Student: What surface of the target does this nanobody cover? The target is a cupredoxin domain-containing protein from Parvibium lacunae.
Target sequence: MATVVITVGATLCHAQEAISIVIKNHRFEPNVVRVPAGQRVQLLIDNQDDSAEEFESYSLRVEKIIPAKSKTKLSIGPLKPGKYVFFGEFNPSTATGQLIAE
Starting nanobody: QVQLVESGGGLVQAGGSLRLSCAASGSLSYFHLVGWYRQAPGKERELVAAIKIATGTTYYADSVKGRFTISRDNAKNTVYLQMNSLKPEDTAVYYCAALIRDTLRQYWGQGTQVTVSS

Structure prediction before any mutation:
């Protein structure tokens, strides 16, 4: 049980499980994402819209174009415990969320 | 409070050009990103082009790449959209919008009509 969790956080290859976030109708699903603090985490952002988005967070210092109808991986962390707001730069009024490191 | 005023819209024949202006009430350095969006009748508003003010980095929707150019003039606090090789499908109300640096706050202009006749 604990070994599987550590493997996700420590491994950068095929066995690593990414945390999935969907973009649909210019919204993030889920819009609250929980990640382990203190370890590097992979996000898989699956843009199901017909338009591109930019996944952005000022506090994570991330800006990543997510093309229409495509999936993009990005690595974040290790993070200190806390809340990290993210948004879609092209649709900031609807595409918002937060990542909670704990 | 930020005000954005679009101008330069109008009626033009297919193949023609227009230049839209988005004049800001304050310095462009206040913004993270300025974008041009358009909304055709019966359609959702869509991003057409955007420019990051600090870096000058630009983005274009696939439908306008190679035909439209976004630019800015910091001294005039104005962002432009040069629209070339216009098609009837470009007919829409064009809005500029600015995302304020270090916030999620976005301000919108009133829009300017662009009509491309065949």
């Amino acid at each position: 049980m604990a070994t599987v969790v550590i493997t996700v956080g420590a491994t950068l290859c095929h066995a690593q499980e990414a945390i999935s976030i969907v973009i649909k109708n210019h919204r993030f699903e889920p819009n609250v994402v929980r990640v382990p603090a203190g370890q590097r985490v992979q996000l898989l952002i699956d843009n199901q819209d017909d338009s591109a988005e930019e996944f952005e967070s000022y506090s994570l210092r991330v800006e990543k174009i997510i093309p229409a109808k495509s999936k993009t991986k990005l690595s974040i962390g290790p993070l200190k415990p806390g809340k990290y707001v993210f948004f879609g730069e092209f649709n900031p009024s609807t595409a918002t969320g937060q990542l909670i490191a704990e | 409070q930020v005000q954005l005023v679009e101008s330069g819209g109008g009626l033009v024949q297919a193949g023609g050009s227009l230049r839209l202006s988005c004049a800001a009430s304050g310095s462009l350095s206040y913004f993270h990103l300025v974008g041009w969006y358009r909304q055709a009748p019966g359609k959702e508003r869509e991003l057409v082009a955007a420019i990051k003010i600090a870096t000058g980095t630009t983005y274009y929707a696939d439908s306008v790449k190679g035909r439209f150019t976004i630019s800015r003039d910091n001294a005039k606090n104005t962002v432009y959209l040069q629209m070339n090789s216009l098609k009837p499908e470009d007919t829409a109300v064009y809005y500029c919008a600015a995302l304020i640096r270090d916030t999620l706050r976005q301000y919108w202009g009133q829009g300017t009509q662009v009509t491309v006749s065949s």

Tutor: It covers strands and loops where an acidic cluster, the target's Glu54, Glu56, Glu63 and Glu89, lies alongside the rings of Tyr58, Phe87, Phe90 and Pro92. All three binder CDRs take part, as do framework residues Tyr37 and Leu47. Numbering is sequential along each chain, with no antibody scheme. The structures are predicted, and every binding outcome is computed from them rather than measured.

Student: Do the binder mutations L33F and D102N damage binding?

Tutor: They don't; predicted binding improves, and this becomes the running best. In CDR1, Leu33 packs against the target's Glu89, while the larger Phe33 also reaches Phe90. In CDR3, position 102 only grazes the target's Tyr58 either way. The binder's Lys52 gains a salt bridge to Glu56, and its His32 stops packing on Glu89. Aromatic packing could help, as could shedding a negative charge near an acidic surface, but this step cannot separate them.

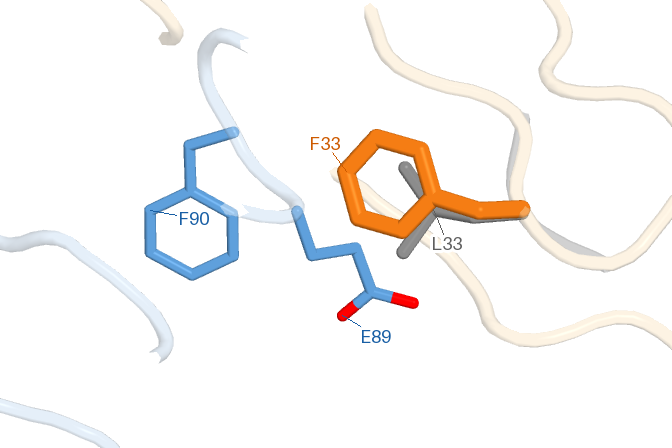
L33F beside the target's Glu89 and Phe90, with the old side chain gray, the new one orange and target residues blue. These views use one predicted model apiece and draw its polar contacts as dashes; the discussion ignores those that don't recur across predictions.

Student: How do F33Y and R101K change affinity?

Tutor: They probably lower it a lot. Tyr33 hydrogen-bonds to the backbone of the target's Glu89 and still packs on that residue, but loses Phe90. Lys101 in CDR3 merely brushes the target's Tyr58, as arginine does. These modest changes don't readily explain so large a drop.

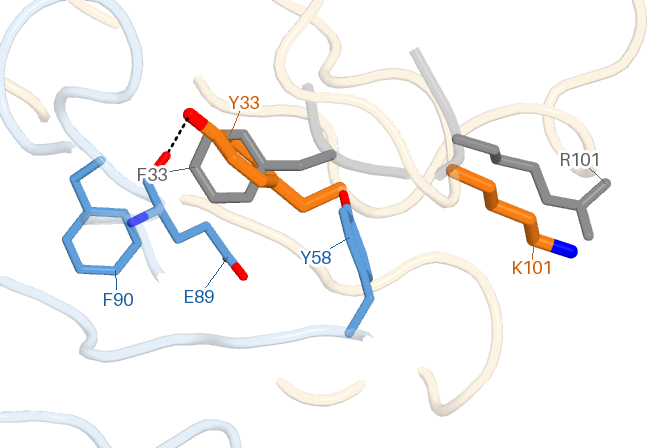
F33Y and R101K with the target's Tyr58, Glu89 and Phe90.

Student: Before I order L104P with Q106R, do they hurt binding?

Tutor: Yes, predicted binding suffers badly. In the running best, CDR3's Leu104 rests on the target's Phe87 and Gln106 on Pro92. The variant has no reliable pose, so its contacts are unknown. Proline restricts the backbone and might distort the loop, though arginine could also be responsible.

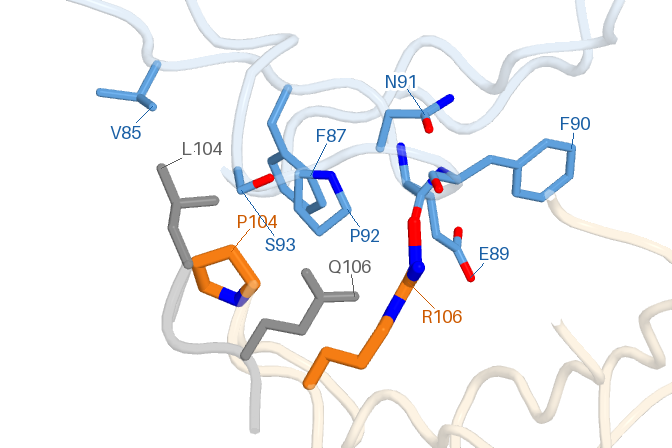
Q106R and L104P near the target's Phe87, Pro92 and neighbors.

Student: What happens if we go with Y59L and L104Y?

Tutor: Binding is expected to get much weaker. CDR2's Tyr59 lies against the target's Ala52 and Phe90, and Leu104 against Phe87. Swapping their side chains leaves the binder's placement uncertain. Perhaps each site needs a particular shape as well as hydrophobicity.

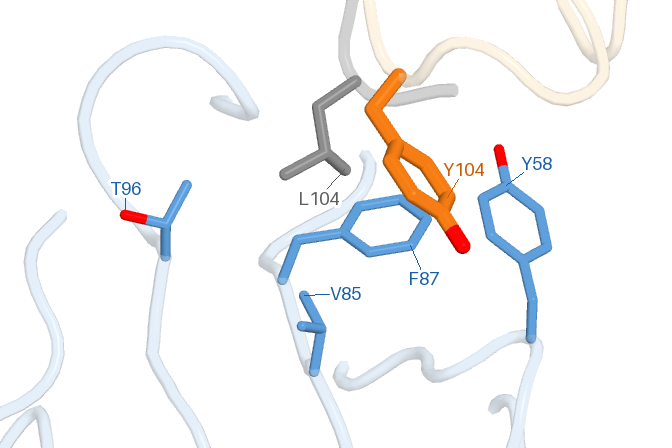
L104Y laid onto the earlier design's pose, with the target's Tyr58, Val85, Phe87 and Thr96.

Student: Would it bind better or worse after H32Y and Y59F?

Tutor: Far worse, by the prediction. CDR1's His32 hydrogen-bonds to the target's Glu56 and Glu89. Tyr32 trades the Glu89 bond for one to Glu63, while still packing on Glu56 and Tyr58. Phe59, lacking the hydroxyl, keeps the target's Phe90 but loses Ala52. Either change could carry the cost.

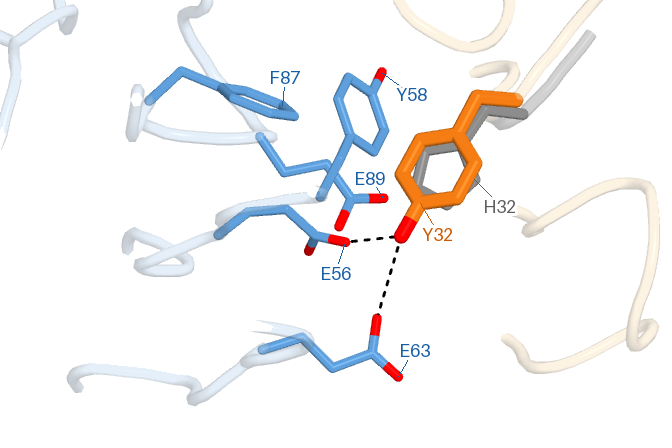
H32Y among the target's Glu56, Tyr58, Glu63, Phe87 and Glu89.

Student: Do T103F and L104T give stronger binding than the running best?

Tutor: No, modelled binding weakens sharply, and no dependable pose emerges. CDR3's Thr103 normally makes a backbone hydrogen bond to the target's Tyr58. A bulky ring might disturb that stretch, while a smaller, more polar threonine at 104 might cover the target's Phe87 poorly.

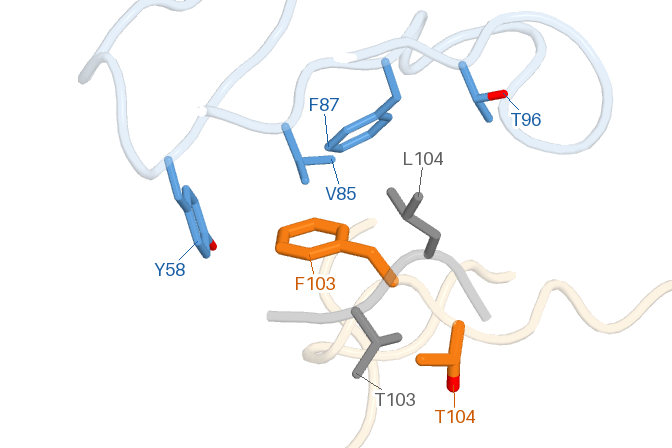
T103F and L104T with the target's Tyr58, Val85, Phe87 and Thr96.

Student: Assess whether H32K with L104Y damages binding.

Tutor: It does; predicted binding falls a long way. Lys32 forms salt bridges with the target's Glu56, Glu63 and Glu89, but gives up histidine's packing on Glu56 and Tyr58. Tyr104 extends from the target's Phe87 to Tyr58 and Val85, and the binder's Leu99 picks up Glu89. Meanwhile its Lys52 loses Glu56, so the lysines may compete for the same acid. Added contacts need not mean a better interface.

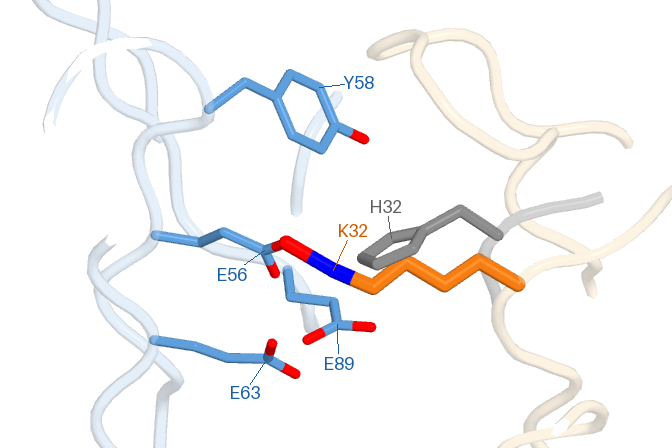
H32K facing the target's Glu56, Tyr58, Glu63 and Glu89.

Student: What do F33Y and N102L do to affinity?

Tutor: They probably reduce it greatly. The model cannot place this variant with confidence. Phe33 packs on the target's Glu89 and Phe90, whereas Asn102 hardly meets Tyr58. Tyrosine at 33 is a recurring suspect, but leucine at 102 could also upset the loop.

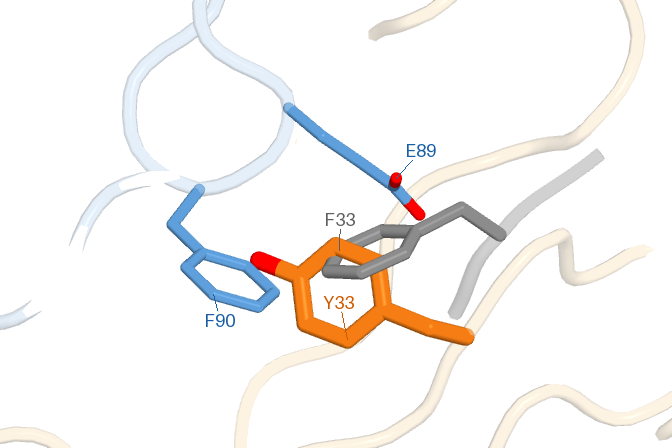
F33Y beside the target's Glu89 and Phe90.

Student: Before K52I and N102V go on the order sheet, would they hurt?

Tutor: Yes, severely in the prediction, with no trustworthy pose. CDR2's Lys52 forms salt bridges with the target's Glu54, Glu56, Glu63 and Glu89, and isoleucine has no charge to offer them. That seems a likelier cause than the change at peripheral Asn102, although neither is tested alone.

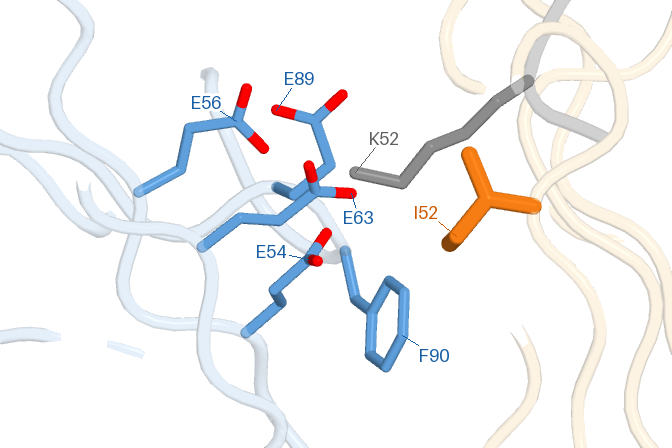
K52I with the target's Glu54, Glu56, Glu63, Glu89 and Phe90.

Student: What happens to binding with H32R and Q106R?

Tutor: It is computed to weaken greatly, and the pose is unresolved. Arginines replace the histidine lying on the target's Glu56 and Tyr58 and the glutamine lying on Pro92. An acidic target apparently doesn't welcome positive charge just anywhere.

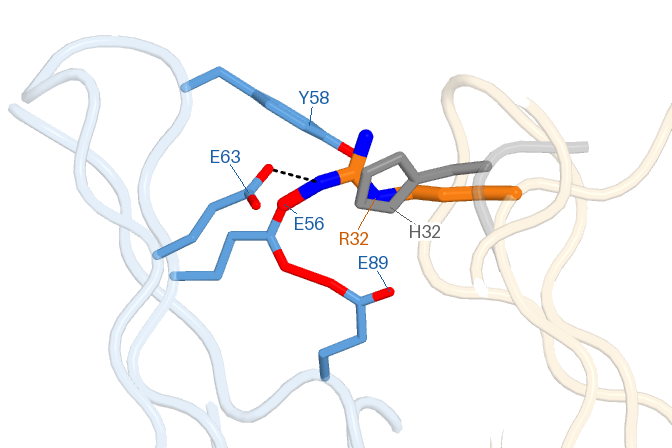
H32R near the target's Glu56, Tyr58, Glu63 and Glu89.

Student: Better or worse after F33Y and L104F?

Tutor: Much worse, the model suggests. The binder has no settled position, so we cannot tell whether Tyr33 still meets the target's Glu89, or Phe104 its Phe87. Every variant with Tyr33 or a replacement for Leu104 has fared badly so far, and this one has both.

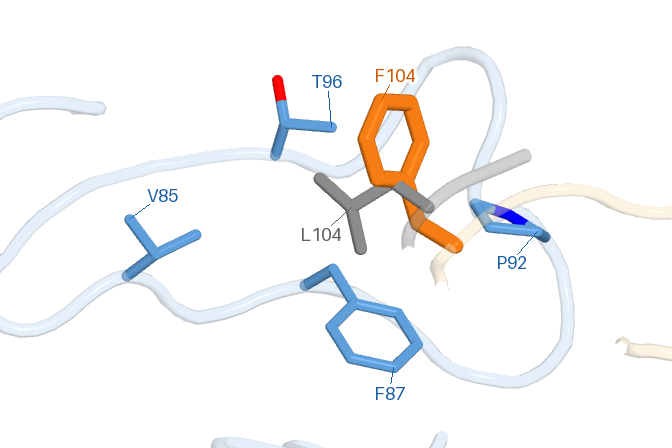
L104F with the target's Val85, Phe87, Pro92 and Thr96.

Student: Do F33K and Q106R bring stronger binding?

Tutor: No, predicted binding is far weaker. Lys33 leaves the target's Phe90, keeps packing on Glu89, and bridges to Glu54, Glu56 and Glu63. Arg106 stays on Pro92 and adds a salt bridge to Glu89. The pose shifts, however. The binder's Tyr37 moves its hydrogen bonding from the Phe90 backbone to Glu89, and its His32 gains a bond to Glu63 while losing its Glu89 bond and Glu56 packing. The new charges may pull the binder into a poorer fit.

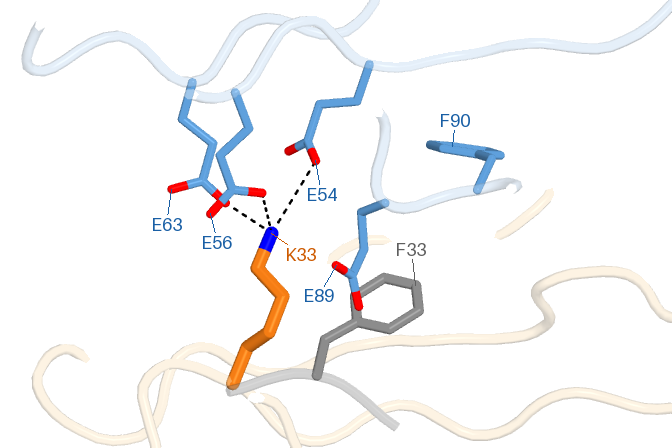
F33K with the target's Glu54, Glu56, Glu63, Glu89 and Phe90.

Student: Do Y59G and L99M damage binding?

Tutor: They do, heavily, according to the prediction, and no credible pose remains. Glycine removes the ring that covers the target's Ala52 and Phe90. Methionine puts a more flexible chain where CDR3's Leu99 meets the target's Phe87 and Pro92. Both could loosen hydrophobic packing.

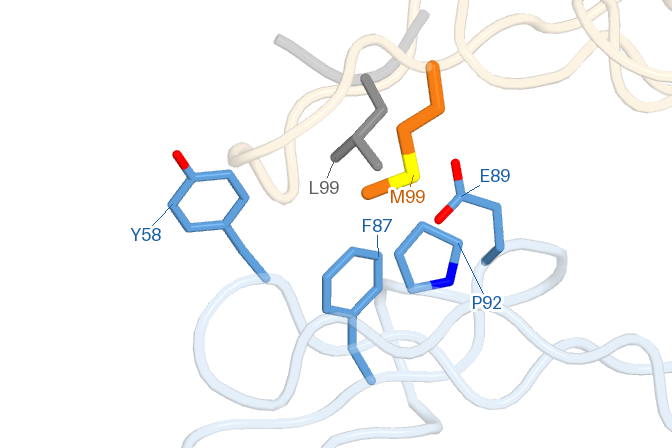
L99M near the target's Tyr58, Phe87, Glu89 and Pro92.

Student: How do N102R and T103R change affinity?

Tutor: They probably lower it substantially. Arg102 only skims the target's Tyr58, like asparagine. Arg103 loses threonine's backbone hydrogen bond to Tyr58 and finds no lasting partner. Since arginine has the same backbone groups, I infer that the loop sits differently.

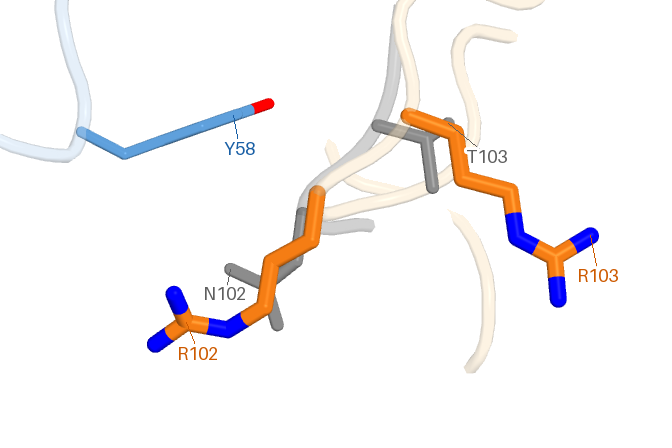
T103R and N102R beside the target's Tyr58.

Student: Before I order T103A with L104Y, do they hurt binding?

Tutor: Yes, the predicted loss is large. Ala103 keeps the backbone bond to the target's Tyr58, so that bond doesn't require threonine. Tyr104 again spreads beyond Phe87 to Tyr58 and Val85, while the binder's Leu99 loses Pro92. Tyr104 has now fared poorly with three different partners, which casts suspicion on it without clearing alanine.

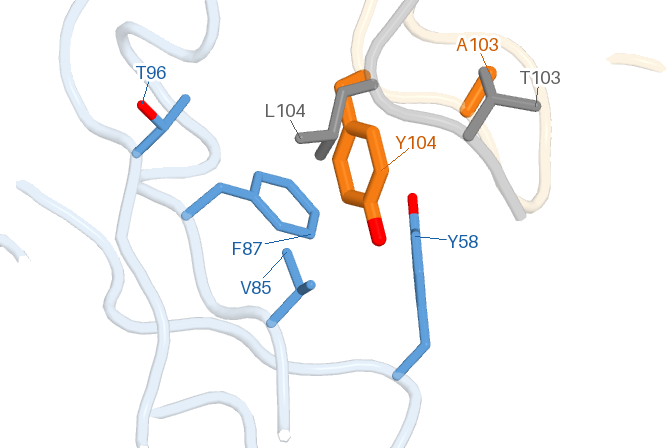
L104Y and T103A with the target's Tyr58, Val85, Phe87 and Thr96.

Student: What happens if we go with F33R and Y59W?

Tutor: Predicted binding improves, making this the running best. Arg33 gives up the target's Phe90 but packs along Glu89, forms a salt bridge with it and hydrogen-bonds to its backbone. Trp59 keeps Phe90 and exchanges Ala52 for Ile65. The binder's framework Glu44 gains a hydrogen bond to the target's His26. The binder's His32 trades its Glu89 bond for packing, and its Leu99 also meets Glu89. Arginine seems suited to Glu89, whereas Lys33 bridges to the acids Lys52 already serves, and tryptophan offers a broader hydrophobic face. Neither can take sole credit.

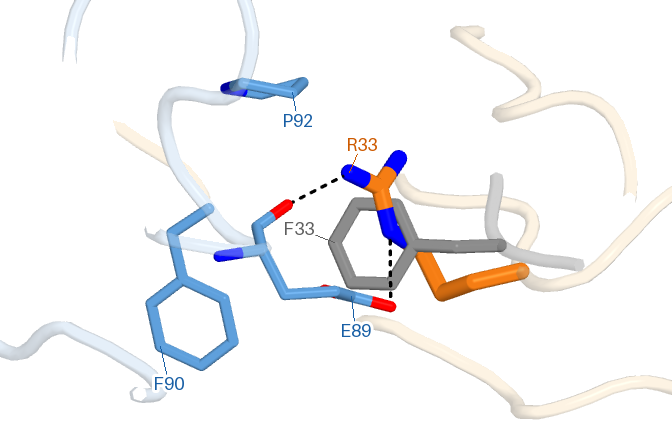
F33R with the target's Glu89, Phe90 and Pro92.

Student: From there, would it bind better or worse after R33N and W59M?

Tutor: Much worse, as modelled. Asn33 still packs on and hydrogen-bonds to the target's Glu89, but the salt bridge and backbone bond go. Met59 keeps Phe90 and returns from Ile65 to Ala52. The binder's Ala50 gains packing on Phe90 and its Asn102 a backbone bond to Tyr58, while its Glu44 loses His26 and its Leu99 loses Glu89. Those gains apparently cannot replace the charge and the large ring.

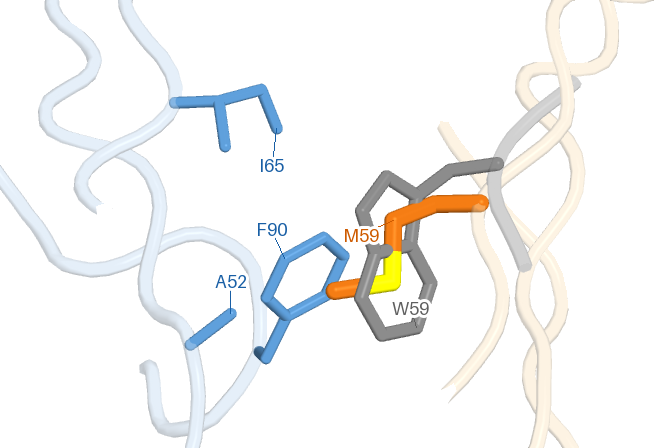
W59M with the target's Ala52, Ile65 and Phe90.

Student: Which design comes out best overall?

Tutor: The one carrying L33R, Y59W and D102N relative to the start. It is predicted to bind far better than the starting nanobody, with a confidently modelled interface.
Final sequence: QVQLVESGGGLVQAGGSLRLSCAASGSLSYFHRVGWYRQAPGKERELVAAIKIATGTTWYADSVKGRFTISRDNAKNTVYLQMNSLKPEDTAVYYCAALIRNTLRQYWGQGTQVTVSS

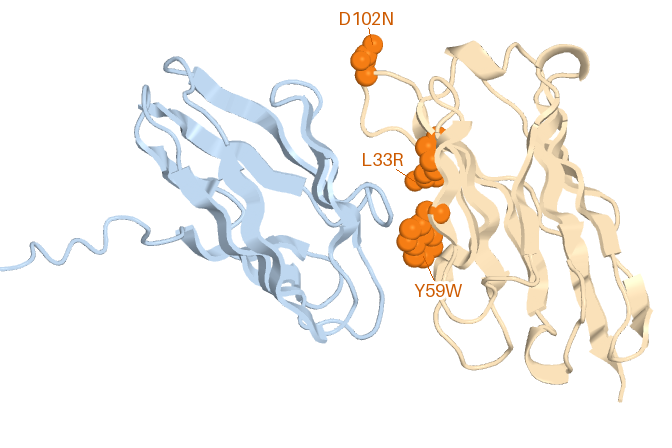
The whole final complex, with the target pale blue, the binder pale orange and side chains that differ from the start as orange spheres.

Student: So what does this target want from a binder?

Tutor: The predictions favor well-placed positive charge beside hydrophobic packing. Binder Lys52 serves the target's Glu54, Glu56 and Glu63, Arg33 pairs with Glu89, and a compact His32 lies on Glu56, Tyr58 and Glu89. A large aromatic at binder position 59, tryptophan in the best design, covers the target's Ile65 and Phe90. Framework Leu47 and Tyr37 also hold Phe90, and Glu44 reaches His26. In CDR3, they favor Leu99 and Gln106 against the target's Pro92, Leu104 against Phe87 and Thr96, and the backbone of 103 bonded to Tyr58.

They disfavor removing Lys52, shrinking 59, replacing His32 or Leu104, tyrosine, lysine or asparagine at 33, bulky residues at 103, and arginine at 106. Because every mutation comes paired with another, these are leanings about individual positions, and whether any design really binds is unknown.